The target is a helix-turn-helix domain protein from Bacillota: MVHQNVERIRRAKGITKTHLAKILGLSLQGYRHITCGQVRLDVERLQIIANVLDVEPGIFFDDKLTDSVIKSMNQSKTA

The starting antibody Fv, with heavy (HC) and light (LC) chains each numbered sequentially: VH: QVQLVQSGAEVKKPGASVKVSCKASGYIFTSSSMHWVRQAPGQGLEWIGKIRPYNGDTHFNQKFEDRATLTVDRSTSTVYMELSSLRSEDTAVYYCAKGTFVRLDYWGQGTTVTVSS VL: DIQMTQSPSSLSASVGDRVTITCRTSGNIDGELAWYQQKPGKAPKLLIYNADNLADAVPSRFSGSGSGTDYTLTISSLQPEDFATYYCQHYDITSYTFGGGTKVEIK

Computed backbone of the complex, before any changes:
Amino acid sequence: MVHQNVERIRRAKGITKTHLAKILGLSLQGYRHITCGQVRLDVERLQIIANVLDVEPGIFFDDKLTDSVIKSMNQSKTA
Amino acid sequence: QVQLVQSGAEVKKPGASVKVSCKASGYIFTSSSMHWVRQAPGQGLEWIGKIRPYNGDTHFNQKFEDRATLTVDRSTSTVYMELSSLRSEDTAVYYCAKGTFVRLDYWGQGTTVTVSS
Amino acid sequence: DIQMTQSPSSLSASVGDRVTITCRTSGNIDGELAWYQQKPGKAPKLLIYNADNLADAVPSRFSGSGSGTDYTLTISSLQPEDFATYYCQHYDITSYTFGGGTKVEIK
């Protein structure tokens, strides 16, 4: 799901939930409702998230591409 | 295996332009912005700007906004930084760097640009 | 733009010493700060992000702390390979600012 892939990439990139909530004009709990799937993630918020995470938005729609992004962030851990 | 490989050293005269390349490999090119940071001899680090490869959006340090241009070629996974109207104080090592918004994990080897009459 | 004041500009220390470097910001940055290490002739290396998160493969003797406008990098027991210049860096969506650097030299 897109909201799950947003959280996977946010976590891998080290960007806090608090930071994304702030940029979206949401409380931390408001952000959590979106990422757990209770509130729909609209396209305008997705674009803001994509810009903050510096990720082409289409990547969030593809589990394999999301996996590849996370894998590249983890390469430094295997050294 | 993320790698950022920069073009070679440049010697330029005042008033000229320089274009430095940064070829990226080992990751999805559109999944990260590319930053440019310079360091004059004996000086600290200075952020120049960034570009998002997927859409070409740029942001610059105000100091460089009038003289710096960042472009991308997605087919070769390469970012270019061009600095125009060069002065002697532009003599520096120029780095490209990628990572997350909050941390720059991977840096190129640096490109020395020397501006002298 | 947020201005960064890093102190001291240089220091001398012995292997085994506890070293503390500070970074003061012109406004509250809510922990949006990283620390980098740079050795002569090399690109900077990330040590700390989000003020206190240790980057991958960075030794545990490095730590970051602070909040608001005051941030600290600490090396608990200085090693020979730690003699380098250290930079704090504030980040925002559209702007990145480095501190002036702290050179750590062998005593």
């Amino acid at each position: 799901m897109v909201h799950q892939n947003v959280e996977r990439i946010r976590r891998a990139k080290g960007i806090t939930k608090t930071h994304l909530a702030k940029i979206l004009g949401l409380s931390l709990q408001g952000y959590r409702h979106i990422t757990c799937g209770q509130v729909r993630l609209d396209v305008e918020r997705l674009q803001i998230i994509a810009n903050v995470l510096d990720v082409e938005p289409g990547i969030f729609f593809d589990d394999k591409l999301t996996d590849s992004v996370i894998k590249s962030m983890n390469q430094s851990k295997t050294a | 295996q993320v790698q950022l490989v920069q073009s070679g050293a440049e010697v330029k005269k005042p008033g000229a332009s320089v274009k430095v390349s940064c070829k990226a490999s080992g990751y999805i090119f559109t999944s990260s912005s590319m930053h440019w940071v310079r360091q004059a001899p004996g000086q600290g680090l200075e952020w120049i700007g960034k570009i998002r490869p997927y859409n070409g959006d740029t942001h610059f340090n105000q100091k460089f906004e009038d003289r710096a241009t960042l472009t991308v070629d997605r087919s070769t996974s390469t970012v270019y930084m061009e600095l125009s109207s060069l002065r002697s104080e532009d003599t520096a090592v120029y780095y490209c760097a990628k990572g997350t918004f909050v941390r720059l994990d991977y840096w190129g080897q640096g490109t020395t640009v020397t501006v002298s009459s | 733009d947020i201005q960064m004041t890093q102190s001291p500009s240089s220091l001398s220390a012995s292997v085994g010493d506890r070293v503390t470097i500070t970074c003061r910001t012109s406004g509250n940055i809510d922990g949006e700060l990283a620390w980098y290490q740079q050795k002569p002739g090399k690109a900077p290396k990330l040590l700390i992000y989000n003020a206190d998160n240790l980057a991958d493969a960075v030794p545990s003797r490095f730590s970051g702390s602070g909040s608001g406008t005051d941030y600290t990098l600490t090396i608990s027991s200085l090693q020979p390979e730690d003699f380098a210049t250290y930079y704090c860096q504030h980040y925002d969506i559209t702007s990145y600012t480095f501190g002036g650097g702290t050179k750590v030299e062998i005593k």

All structures and binding effects here, however plausible, are computed rather than measured.

## HC S31Y and T100Y

HC Ser31 and Thr100 both hydrogen-bond with target Lys13, and the serine also rests against target Val69. Are two tyrosines likely to reinforce the interaction?

No, they likely undermine it severely. No reliable pose emerges; perhaps one or both rings are too bulky.

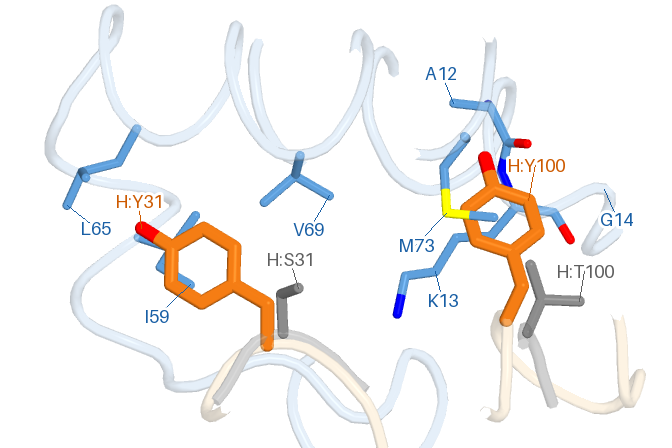
HC S31Y and T100Y overlaid on the baseline pose near target Lys13 and Val69, with old side chains gray, new ones orange and target residues blue. Each close-up shows one of several predicted models, with close polar atoms joined by dashes; a bond that most other predictions lack is treated as absent in the text.

## HC T100A and R103P

HC Thr100 bonds to the backbone of target Lys13, a residue HC Arg103 only grazes. How does predicted affinity respond to alanine and proline?

It falls sharply, leaving the pose uncertain. Proline may distort CDR-H3, though the two effects cannot be separated.

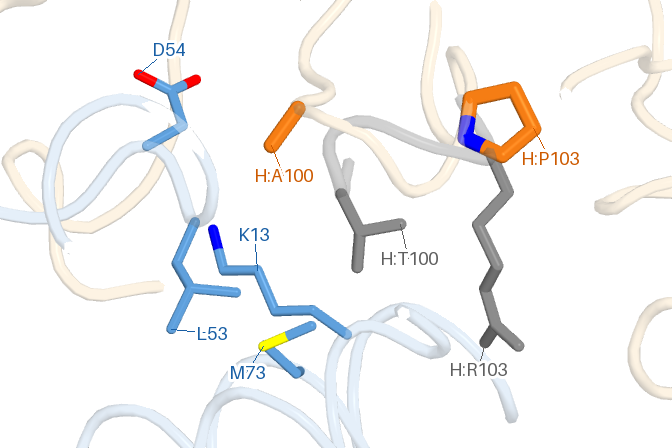
HC T100A and R103P near target Lys13 and Met73.

## HC Y27R and I28G

HC Tyr27 brushes target Ser72, while HC Ile28 lies against target Leu65 and Ser68. Is the expected effect of arginine and glycine on affinity positive, negative or null?

Strongly negative. With no dependable structure, lost hydrophobic packing and a reshaped CDR-H1 are only possibilities.

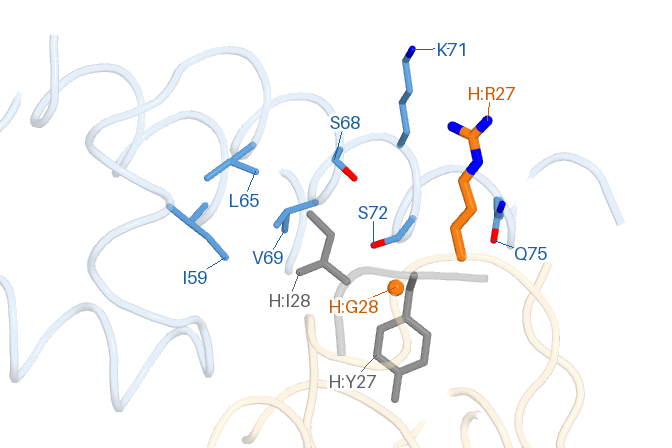
HC Y27R and I28G near target Leu65, Ser68 and Ser72.

## HC S33K and LC D30E

HC Ser33 hydrogen-bonds to target Asp54, and LC Asp30 forms a salt bridge with target Lys22. Are lysine and glutamate likely to strengthen binding?

No, they likely weaken it greatly, and the pose is unresolved. Lysine may crowd an aspartate already paired with HC Lys50 and Arg52.

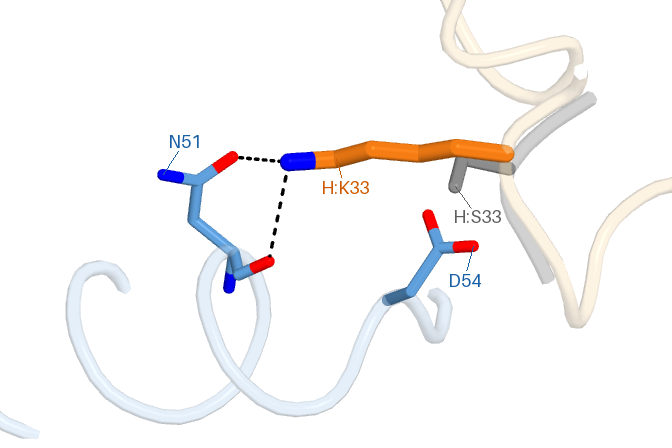
HC S33K near target Asn51 and Asp54.

## HC T100V

HC Thr100 both touches target Lys13 and bonds to its backbone. What does the similarly shaped valine do to predicted affinity?

Predicted affinity falls, with no trustworthy pose. Valine keeps threonine's bulk but lacks the hydroxyl that may compensate for it.

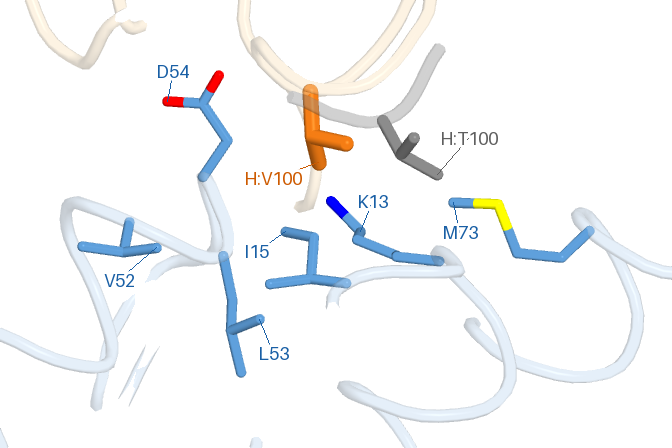
HC T100V near target Lys13 and Met73.

## HC S31P and LC D30G

The HC Ser31 backbone bonds to target Lys13, and LC Asp30 pairs with target Lys22. Is the modelled effect of proline and glycine positive, negative or null?

Strongly negative, and the antibody cannot be placed reliably. Proline may strain CDR-H1, while glycine cannot make the salt bridge.

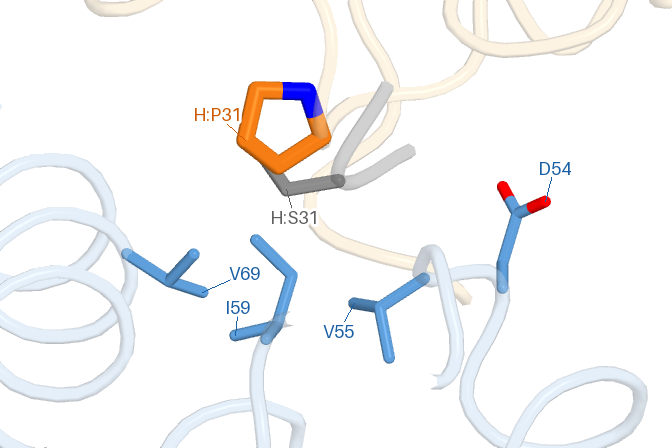
HC S31P near target Asp54 and Val69.

## HC T30L

HC Thr30 holds target Glu56 through backbone and side-chain hydrogen bonds. Is leucine likely to reinforce the interaction?

No, it likely undermines it. The new contacts are uncertain, but a hydrocarbon plausibly suits a carboxylate less than a hydroxyl does.

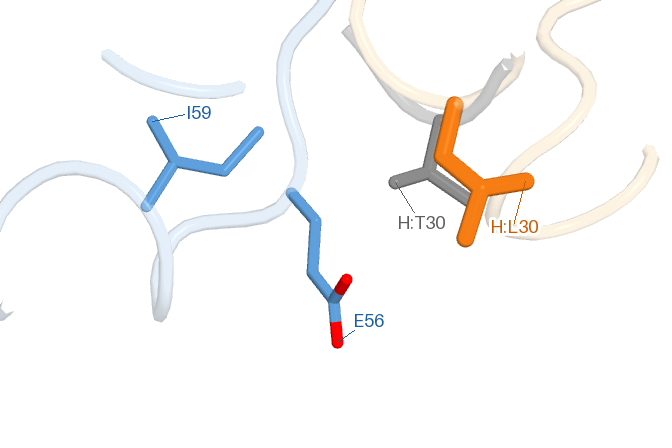
HC T30L near target Glu56 and Ile59.

## HC Y54S and F101W

HC Tyr54 bonds to target Gln47 and Asn51 and covers Val55 through Pro57. HC Phe101 meets target Ile15 and His19. Where does predicted affinity go with serine and tryptophan?

It drops steeply, without a clear pose. Serine may surrender useful packing, or tryptophan may not fit.

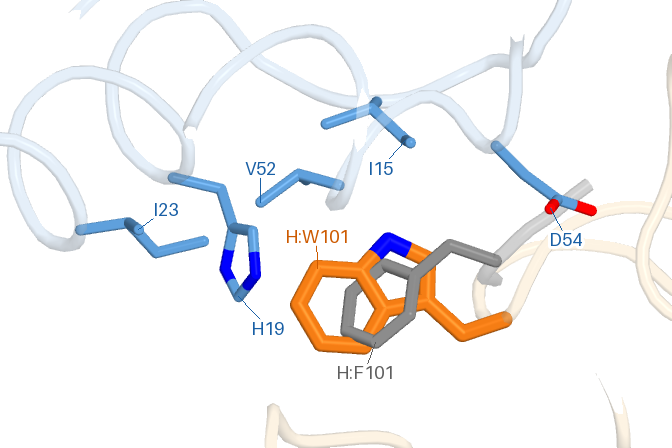
HC F101W near target Ile15 and His19.

## HC K98Y and LC E32Y

HC Lys98 scarcely reaches target Met73, and LC Glu32 hydrogen-bonds to target His19. Is the computed effect of two tyrosines positive, negative or null?

Negative. HC Tyr98 packs against target Met73, and LC Tyr32 both touches and bonds to target His19. However, the salt bridge from HC Lys50 to target Asp54 disappears, as does the bond from HC Tyr54 to target Asn51. These losses may outweigh the gains.

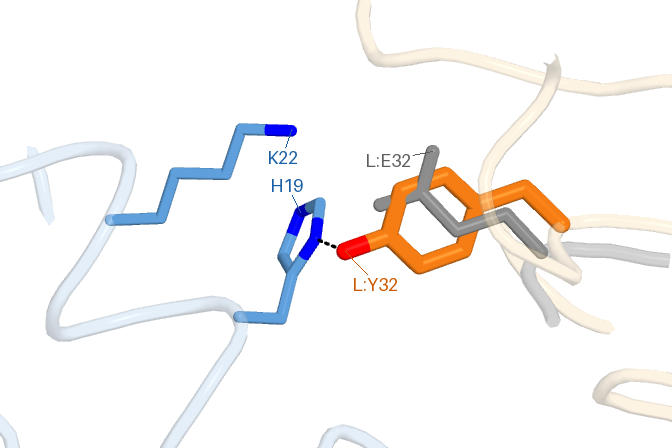
LC E32Y near target His19 and Lys22.

## HC F101G and LC I93D

HC Phe101 leans on target Ile15 and His19, and LC Ile93 on target Ile23 and Val52. Are glycine and aspartate likely to strengthen binding?

Yes, they likely do, and this variant becomes the baseline. HC Gly101 only skims the target, while LC Asp93 still meets target Val52. HC Ile28 shifts onto target Val69 and Ser72, and HC Thr30 loses its bonds to target Glu56. These contacts do not explain the gain.

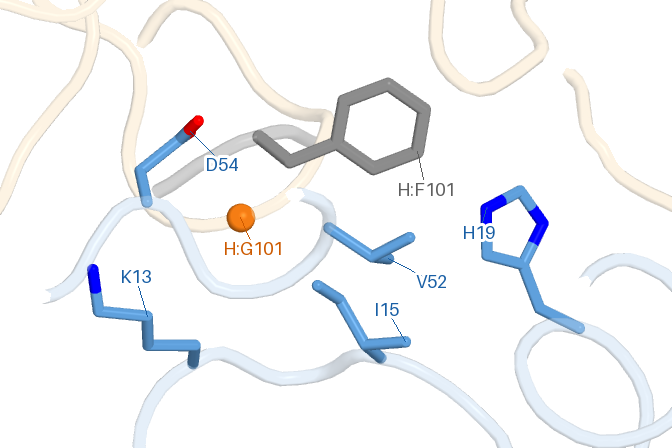
HC F101G near target Lys13, Ile15 and His19.

## HC Y54F and LC E32K

HC Tyr54 now bonds to target Asn51 and covers Asp54 through Pro57. LC Glu32 bonds to target His19 and pairs with Lys22. How do phenylalanine and lysine change predicted affinity?

It rises, and both mutations join the baseline. HC Phe54 extends its packing to target Ala50 and Asn51, LC Lys32 keeps the histidine bond without the salt bridge, and HC Thr30 regains its bonds to target Glu56. A ring without a hydroxyl may settle better on this patch, though either mutation could be responsible.

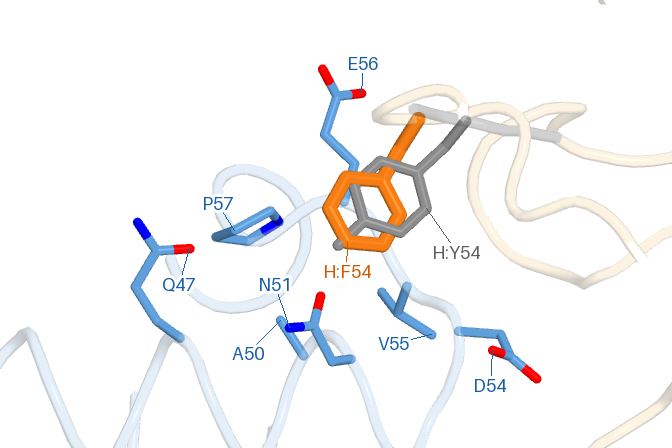
HC Y54F near target Ala50, Asn51 and Pro57.

## LC D56E

LC Asp56 sits against target Lys77. Is the expected effect of the longer glutamate positive, negative or null?

Essentially null, so the baseline stays. LC Glu56 touches target Ser76 instead, apparently an even trade that preserves the charge.

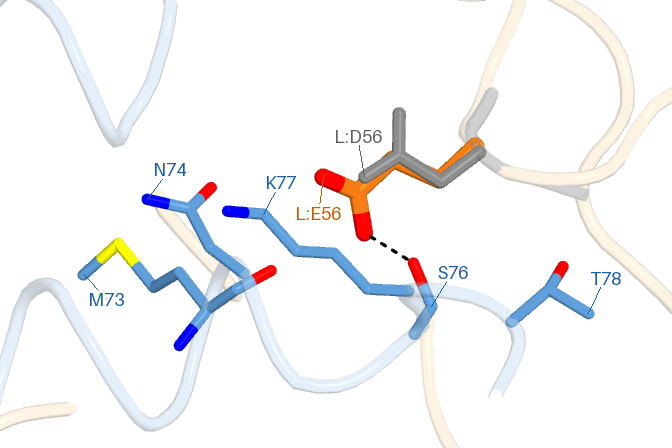
LC D56E near target Ser76 and Lys77.

## HC F54Y and D105F

HC Phe54 covers target Ala50, Asn51 and Asp54 through Pro57, while HC Asp105 has no lasting contact. Are tyrosine and phenylalanine likely to reinforce the interaction?

No, they likely undermine it. HC Tyr54 bonds to target Gln47 and Asn51 but covers less of the patch, and HC Phe105 only grazes target Gln75 and Ser76. Reduced packing or a poorly buried ring could be the cost.

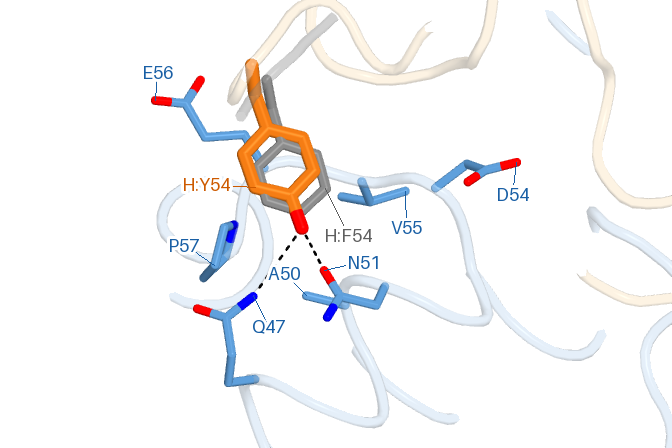
HC F54Y near target Gln47, Ala50 and Asn51.

## HC T100G

HC Thr100 now rests against target Lys13 and Met73, without its original hydrogen bond. What happens to predicted affinity with glycine?

It rises, giving a new baseline. Glycine itself makes little contact, but HC Val102 gains a backbone bond with target Lys13, and HC Arg103 bonds to the backbone of target Asn74. Unlike valine, glycine may give the loop room and flexibility to settle, perhaps helped by the neighbouring HC Gly101.

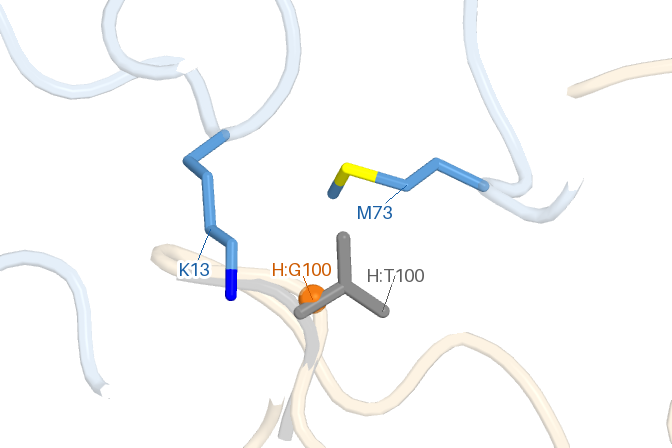
HC T100G near target Lys13 and Met73.

## HC S32E and R103H

HC Ser32 shares a backbone bond with target Asp54, and HC Arg103 bonds to the backbones of target Ala12, Lys13 and Asn74. Is the predicted effect of glutamate and histidine positive, negative or null?

Strongly negative. Both newcomers make only glancing contacts, and CDR-H1's backbone pairing shifts. Histidine probably lacks arginine's reach, and target Asp54 may repel the glutamate.

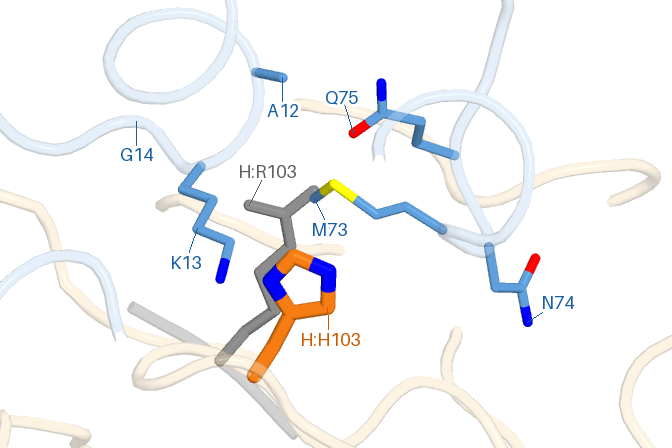
HC R103H near target Ala12, Lys13 and Asn74.

## HC D105Q

HC Asp105 now grips target Asn74 through hydrogen bonds and packing. Is glutamine likely to strengthen binding?

No, it likely weakens it. HC Gln105 merely brushes target Met73 and Ser76, while HC Arg103 and Tyr106 also lose their hold on target Asn74. The short, charged aspartate seems to organize this cluster.

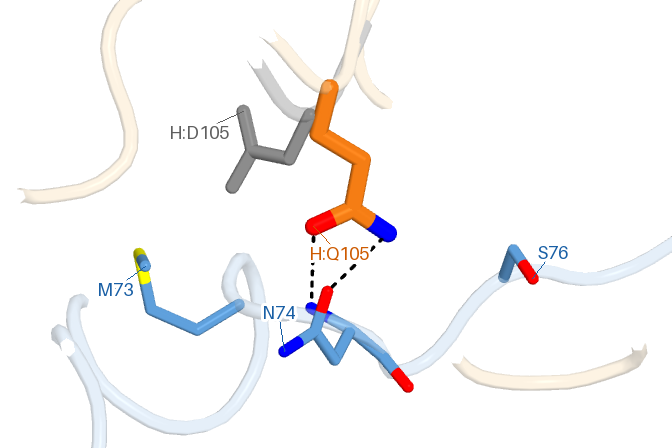
HC D105Q near target Met73, Asn74 and Ser76.

## What the predictions favor

The best design carries HC Y54F, T100G and F101G with LC E32K and I93D, and is predicted to bind far better than the start: VH: QVQLVQSGAEVKKPGASVKVSCKASGYIFTSSSMHWVRQAPGQGLEWIGKIRPFNGDTHFNQKFEDRATLTVDRSTSTVYMELSSLRSEDTAVYYCAKGGGVRLDYWGQGTTVTVSS VL: DIQMTQSPSSLSASVGDRVTITCRTSGNIDGKLAWYQQKPGKAPKLLIYNADNLADAVPSRFSGSGSGTDYTLTISSLQPEDFATYYCQHYDDTSYTFGGGTKVEIK

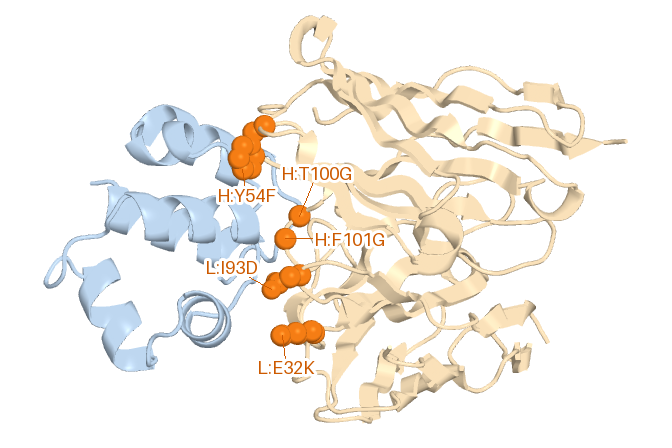
The final complex, with the target pale blue, the binder pale orange and side chains changed from the start as orange spheres.

Around target Asp54 and Glu56, the predictions favor small polar residues at HC 30 to 33, supported by positively charged HC Lys50, Arg52 and Arg74. Hydrophobic packing comes from HC Ile28 and Phe54.

In CDR-H3, they favor glycines at HC 100 and 101, with HC Val102, Arg103 and Asp105 bonding to the target backbone around Lys13 and Asn74. Polar LC Lys32 and Asp93 engage target His19. Of the retained mutations, only HC T100G shows its benefit in isolation.

The predictions discourage leucine at HC 30, valine at HC 100 and glutamine at HC 105. Paired mutations also caution against bulk, charge or proline at HC 31 to 33, and against replacing HC Arg103.